# Shaping a nanobody against a Listeria FeS cluster biogenesis domain-containing protein

Target sequence: MRIEVSKEAAEKILNKKPDGAKLILNLNDGAGKFSDLAGSCSLDLAFDLVFVDSDEDLHEYTAEVDSDIGTFYMKPYSLDYLDQENHLRVSSMGMLVLSGTYSGIISGNVPVKDKTTMTKH

Starting nanobody sequence: QVQLQESGGGLVQAGGSLRLSCAAAGRTFSINNMGWFRQAPGKEREFVGTMSFIRDIPYYADSVKGRFIISRDNAKNTVYLQMNSLKPEDTAVYYCAAFTLDTELGRLLIYWGQGTQVTVSS

The predicted pose of the binder on its target:
Amino acid sequence: MRIEVSKEAAEKILNKKPDGAKLILNLNDGAGKFSDLAGSCSLDLAFDLVFVDSDEDLHEYTAEVDSDIGTFYMKPYSLDYLDQENHLRVSSMGMLVLSGTYSGIISGNVPVKDKTTMTKH
Amino acid sequence: QVQLQESGGGLVQAGGSLRLSCAAAGRTFSINNMGWFRQAPGKEREFVGTMSFIRDIPYYADSVKGRFIISRDNAKNTVYLQMNSLKPEDTAVYYCAAFTLDTELGRLLIYWGQGTQVTVSS
Repeated sequence: MRIEVSKEAAEKILNKKPDGAKLILNLNDGAGKFSDLAGSCSLDLAFDLVFVDSDEDLHEYTAEVDSDIGTFYMKPYSLDYLDQENHLRVSSMGMLVLSGTYSGIISGNVPVKDKTTMTKH
Repeated sequence: QVQLQESGGGLVQAGGSLRLSCAAAGRTFSINNMGWFRQAPGKEREFVGTMSFIRDIPYYADSVKGRFIISRDNAKNTVYLQMNSLKPEDTAVYYCAAFTLDTELGRLLIYWGQGTQVTVSS
């Protein structure tokens, strides 16, 4: 299982990523340390891309998916939404889009969030 | 639209066992997996375990691995959570969840049950 990251998407992500940070591809379902969607009943979900410190405890995010820009850490059950071959690209509107070769669009807008403790200097 | 009904919660002594069930009704043909989350008062909702309907493989949180067993009824969109060797730390409201993907709209949908209380006394 792999995520192919386009050159445009890689630039967009890496320009925002602090050095040494880990990449989480997070199903933002309100569960786990990095999910910030509060108490939804039955609503649209999205993946978001979260930067975390390299020493962060990722015990909920034990699945690892290889990509052109390194390892994406994921909640194991969220792998059910991926194909064997997946793509992270930039839409005409400038948003990150996660898609699978057979599934098509998985998440049409993948926001980037920085949850590192790194300072802004 | 998917409706979820949990059952099997209650009060049990530490070291005991309890079996939860969750049945899905409605448009169940689009369900990719079903599973269990829990939330104790003042804490974040925590992943417990899920059963992939695509891979037929369970996934468990480390805190319950070896003690909890997820199974499904092959003929139904029903999952079970067998909870063994229960600890006071397992006390929480247990929520069933069903995950679907609408590939035409690029939308992930999650449906939650109402929750069932599990209380483990010392």

The site on the target comprised a helical patch (P76, Y77 and L79 to Y81), the strand residue L27, and loops that included D29 to K33, G39 to L45, E60, S103, I105 and I106. Numbering is sequential along each chain and follows no antibody scheme. Every structure and every effect on binding described here came from computation, not experiment. Each step mutated the parent, the best design up to that point.

## The binding loops

Step 1 combined N33T in CDR1, Y59W in CDR2 and L109V in CDR3, and the model suggested that affinity stayed about where it was. Neither parent nor variant could be placed reliably on the target, so there were no contacts to compare. The parent was kept.

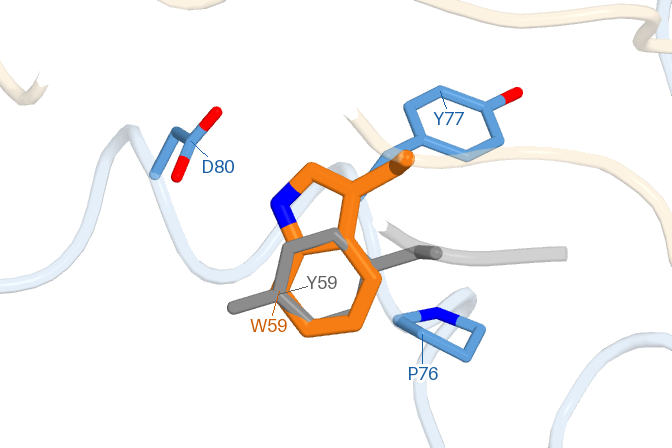
Y59W is shown near target P76, Y77 and D80, with the old side chain gray, the new one orange and target residues blue. Here and below, any dashes link polar atoms that lie close in one sampled model; the discussion ignores those that don't recur across predictions.

With F99P, G106A and L109F, all in CDR3, predicted affinity decreased in step 2. Proline restricts the backbone and glycine frees it, so the loop may have changed shape, but the binding geometry remained uncertain and no single mutation could be blamed.

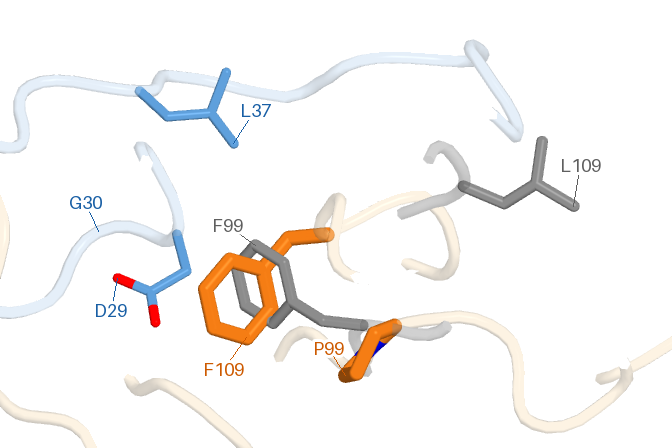
F99P and L109F appear near target D29, G30 and L37, with the parent laid onto the variant's pose.

In the Y59T variant of step 3, modelled binding was weaker than in the parent. There was still no dependable pose, although the result suggested that a large aromatic side chain was useful here.

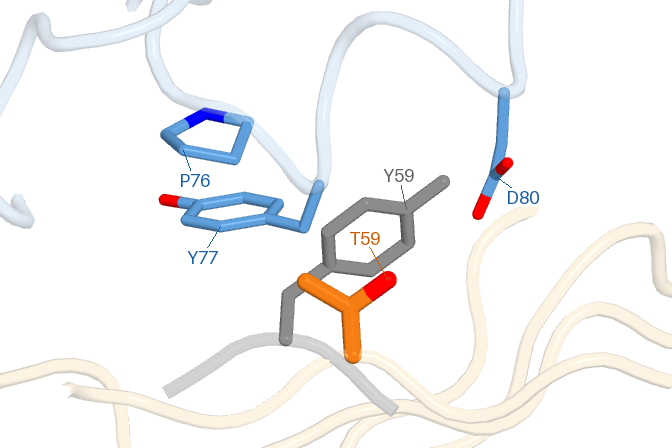
Y59T is shown beside target P76, Y77 and D80.

Step 4 paired L109G with I110V in CDR3, a change predicted to stabilize binding. A credible pose emerged, with binder V110 resting on target L45 and binder G109 grazing target L43, L45 and Y81. Smaller side chains may have let the loop settle against this hydrophobic surface. Both mutations were carried forward, their separate contributions unknown.

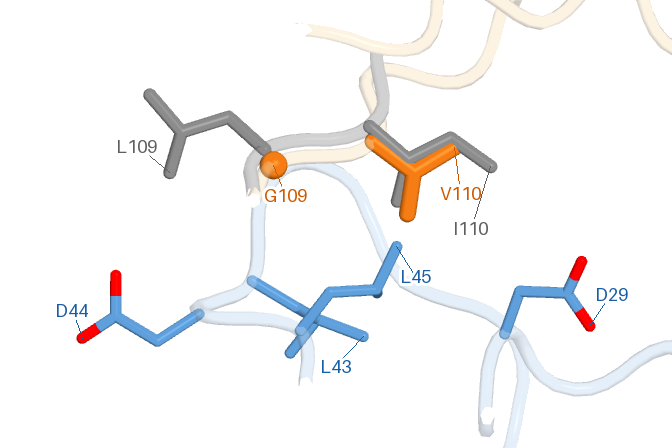
I110V and L109G are shown with target D29, L43, D44 and L45.

## CDR3 and CDR2 against target L45 and the helix

Step 5 made L108N in CDR3, and the model put affinity far lower than before. Binder L108 had formed a backbone-to-backbone hydrogen bond with target L45 and packed against target L45, A46, F47, Y81 and I106. The variant had no reliable pose, suggesting that this particular parent depended on leucine's nonpolar packing.

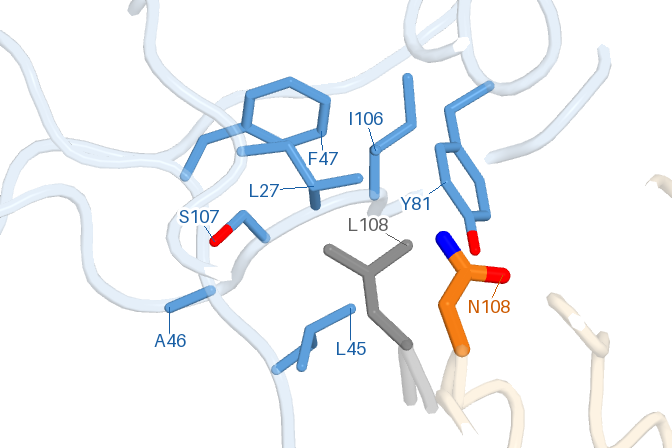
L108N, laid onto the parent's pose, appears among target L45, F47, Y81 and I106.

After N32A, Y59R and L108K in step 6, expected affinity fell sharply. Binder N32 had only brushed target D80 and Y81, whereas binder Y59 had lain against target P76 and Y77 and hydrogen-bonded to D80. Charged side chains at 59 and 108 probably suited these packing roles poorly, but the variant could not be placed with confidence.

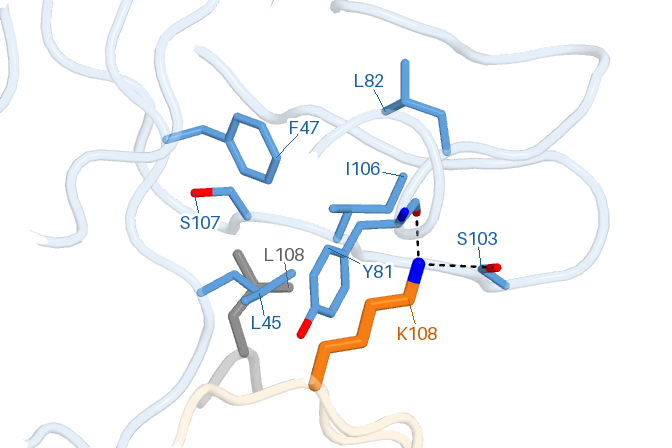
L108K is shown with target L45, F47, Y81 and I106.

In step 7, the variant carrying T50L and L108Y was predicted to bind far more weakly than the parent. Binder T50, in CDR2, had packed against target Y77. Both mutations enlarged residues already touching the target, so crowding may explain why the pose became uncertain.

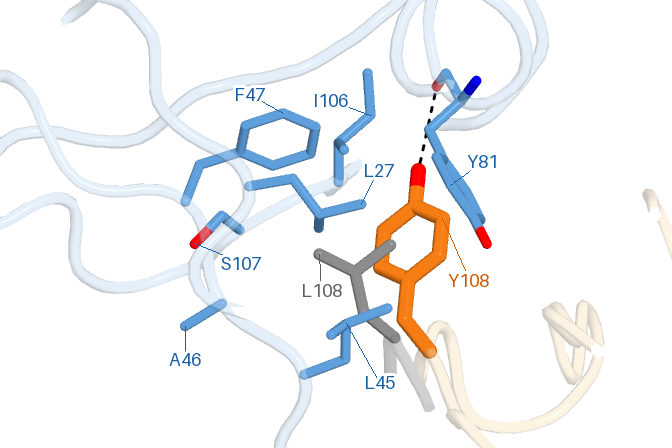
L108Y is shown with target L27, L45, F47 and Y81.

Step 8 introduced T100E, R107K and G109Y into CDR3, and the computed verdict was strongly destabilizing for binding. The backbone of binder T100 had hydrogen-bonded to target Y81, and binder R107 had formed a salt bridge with target D44. A tyrosine might not have fitted in place of G109, but without a trustworthy pose the cause stayed open. The step 4 design remained the parent.

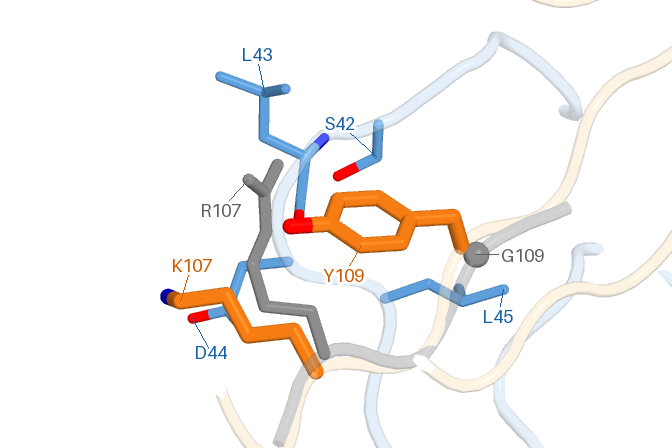
G109Y and R107K are shown beside target S42, L43, D44 and L45.

## CDR3 and the target's loops

Step 9 made L101R in CDR3, which the model suggested left affinity far higher than before. Binder L101 had packed against target Y81. Arginine instead hydrogen-bonded to the backbone of target S103 and I105 and lay against I106. Its length and hydrogen-bond donors appeared well suited to that loop's carbonyl groups.

Elsewhere, the backbone of binder F47 gained a hydrogen bond to target E60, and binder Y59 gained packing against target D80, while binder L108 lost touch with target A46. This variant became the parent.

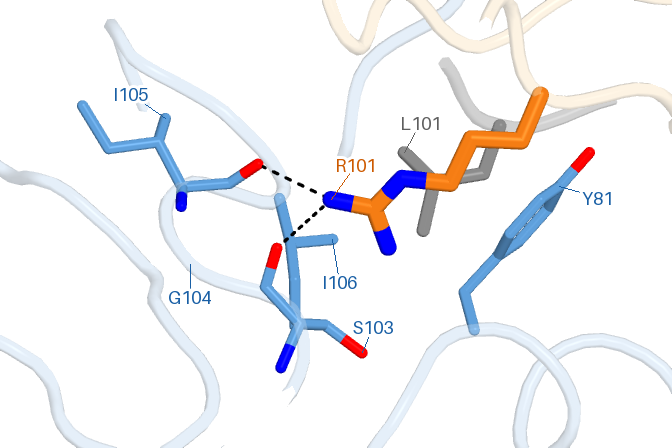
L101R is shown with target Y81, S103, I105 and I106.

With E104V in step 10, predicted affinity stayed roughly level, and the parent was retained. Neither side chain at this CDR3 position made a lasting contact with the target. The bond from binder F47 to target E60 disappeared, which suggested that it mattered little.

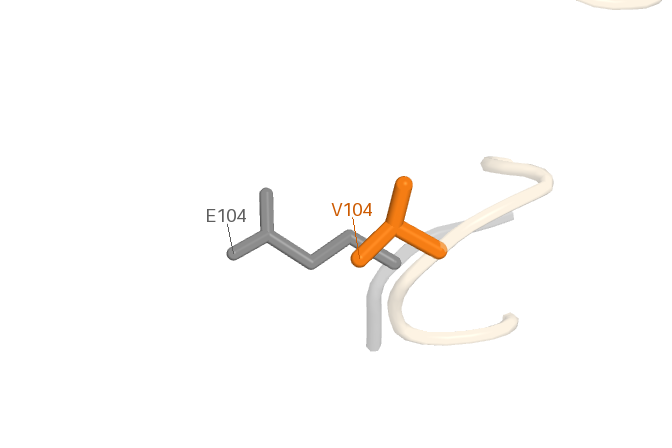
E104V is shown with no target residue close enough to be drawn.

In the step 11 variant, with S52R, L108F and Y111F, modelled binding was far weaker than in the parent. Binder S52 had hydrogen-bonded to target D80, and binder Y111 had packed against target C41 and L43. No reliable pose remained. Added bulk at 52 or 108 was a plausible cause, though the lost hydroxyl at 111 could not be excluded.

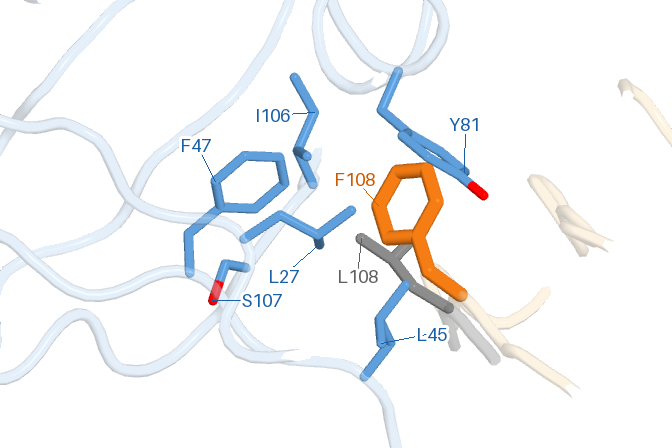
L108F is shown among target L45, F47, Y81 and I106.

Step 12 joined T100Y to L108H and was predicted to destabilize binding severely. Binder Y100 kept the backbone bond to target Y81 and added packing against target L43. Binder H108 kept the backbone pairing with target L45 and engaged target I106, but no longer packed against target L45 or F47. Binder R101 also lost its bonds to target S103 and I105, so the new contacts may have displaced more valuable ones.

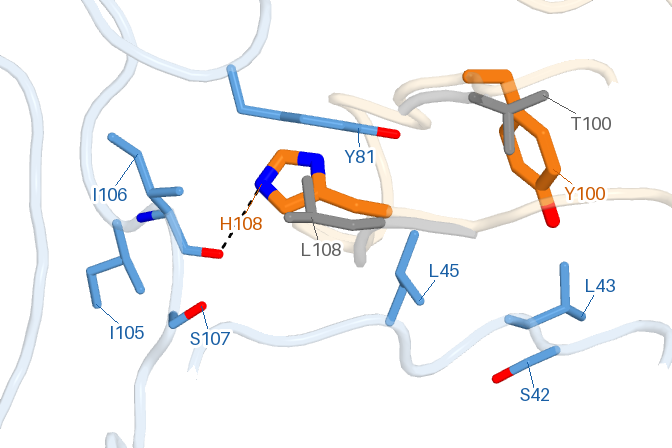
L108H and T100Y are shown with target L43, L45, Y81 and I106.

For F99R with L108H, in step 13, the model indicated far lower affinity. Binder F99 had nestled against target L27, D29, L45 and Y77, and the variant could not be positioned reliably. Arginine probably suited that largely nonpolar patch poorly despite the nearby aspartate, although histidine may have shared the blame.

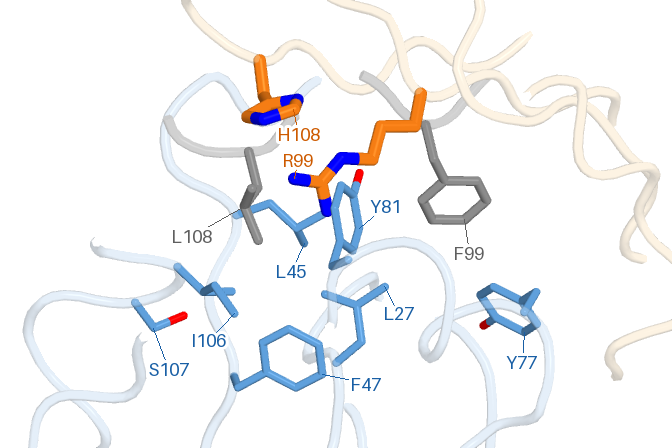
L108H and F99R, laid onto the parent's pose, appear near target L27, L45, Y77 and Y81.

## CDR1 and CDR3 around the helix

After N33M in step 14, expected affinity hardly moved. In CDR1, a hydrogen bond to target D80 gave way to methionine packing against target Y77 and D80. Binder R55 gained contact with target D80, as did binder R101 with target Y81. The gains apparently balanced the lost polar bond, and the parent was kept.

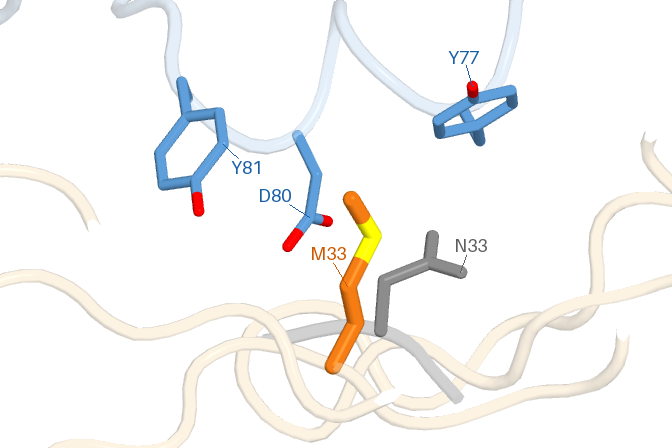
N33M is shown beside target Y77, D80 and Y81.

In step 15, the variant with F99M and V110I had far weaker computed binding than the parent. Binder M99 still touched target L27 and Y77 and reached Y81, but gave up D29 and L45. Binder I110 stayed against target L45 but lacked valine's backbone pairing with target S42, and binder R45 lost its pairing with target G32. Even conservative hydrophobic exchanges seemed able to disturb the backbone alignment.

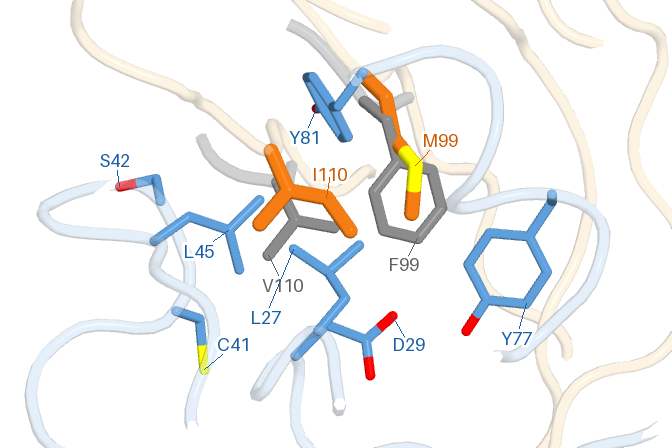
F99M and V110I are shown with target L27, D29, S42, L45 and Y77.

Step 16 made R101S, a mutation predicted to destabilize binding. Serine only grazed target Y81 and retained none of arginine's contacts with target S103, I105 and I106. Polarity alone appeared insufficient without the reach.

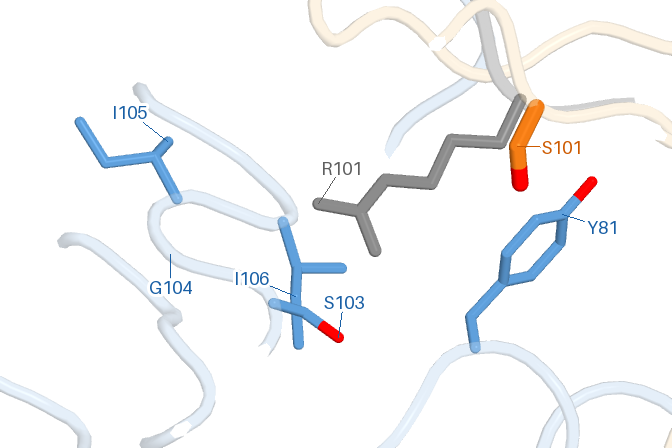
R101S is shown with target Y81, S103, I105 and I106.

Step 17 combined N33M, E104V and L108N, and the model suggested higher affinity than before. All were carried forward. Binder M33 again packed against target Y77 and D80, while binder V104 made no steady contact. Binder N108 kept leucine's backbone pairing with target L45 and its packing against L45 and Y81, trading contact with target F47 for a hydrogen bond to the backbone of target I106.

Binder R55 also engaged target D80, and binder V110 reached target D29, while the bonds from binder T100 to target Y81 and from binder R101 to target S103 were lost. The contacts did not fully explain the contrast with step 5. Perhaps R101 or the accompanying mutations steadied the interface enough to accommodate asparagine.

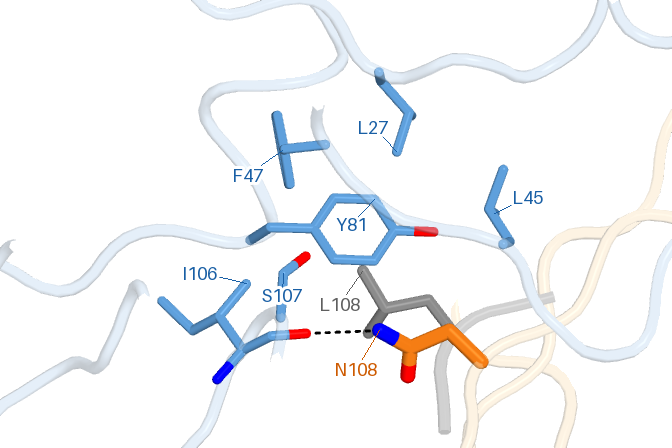
L108N is shown among target L45, F47, Y81 and I106.

## The whole interface

The step 17 design was the best overall, with predicted binding far stronger than at the start. It carried N33M, L101R, E104V, L108N, L109G and I110V.

Final nanobody sequence: QVQLQESGGGLVQAGGSLRLSCAAAGRTFSINMMGWFRQAPGKEREFVGTMSFIRDIPYYADSVKGRFIISRDNAKNTVYLQMNSLKPEDTAVYYCAAFTRDTVLGRNGVYWGQGTQVTVSS

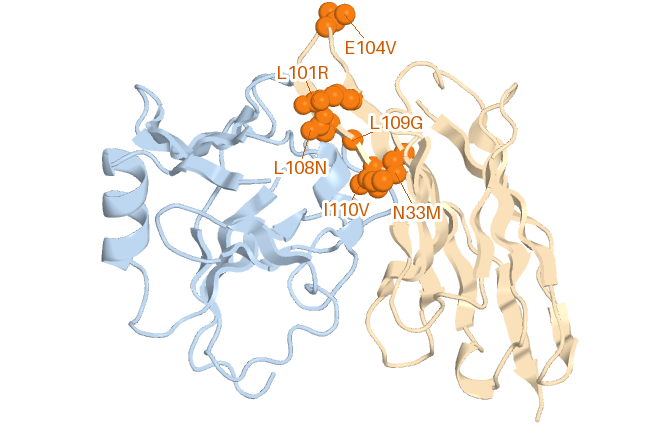
The final complex is shown with the target pale blue, the binder pale orange and side chains that differ from the start as orange spheres.

The predictions favored a binder that paired its backbone with the target's loops: binder R45, N108, V110 and W112 met target G32, L45, S42 and S40, respectively. Within CDR3 they favored an aromatic F99 on the hydrophobic patch, the compact G109 and V110 pair, and a long hydrogen-bond donor at 101, the clearest gain from a single mutation. At the helix, binder M33, F37, F47, T50 and Y59 surrounded target Y77, while binder S52, R55 and Y59 supplied polar partners for target D80, although several of these positions were never varied.

The predictions disfavored short side chains at binder 59 and 101, and combinations that replaced F99, enlarged 50 or 52, or put a ring or a positive charge at 108. Leucine or the similarly sized asparagine served at 108, but asparagine was favored only in the company of other mutations.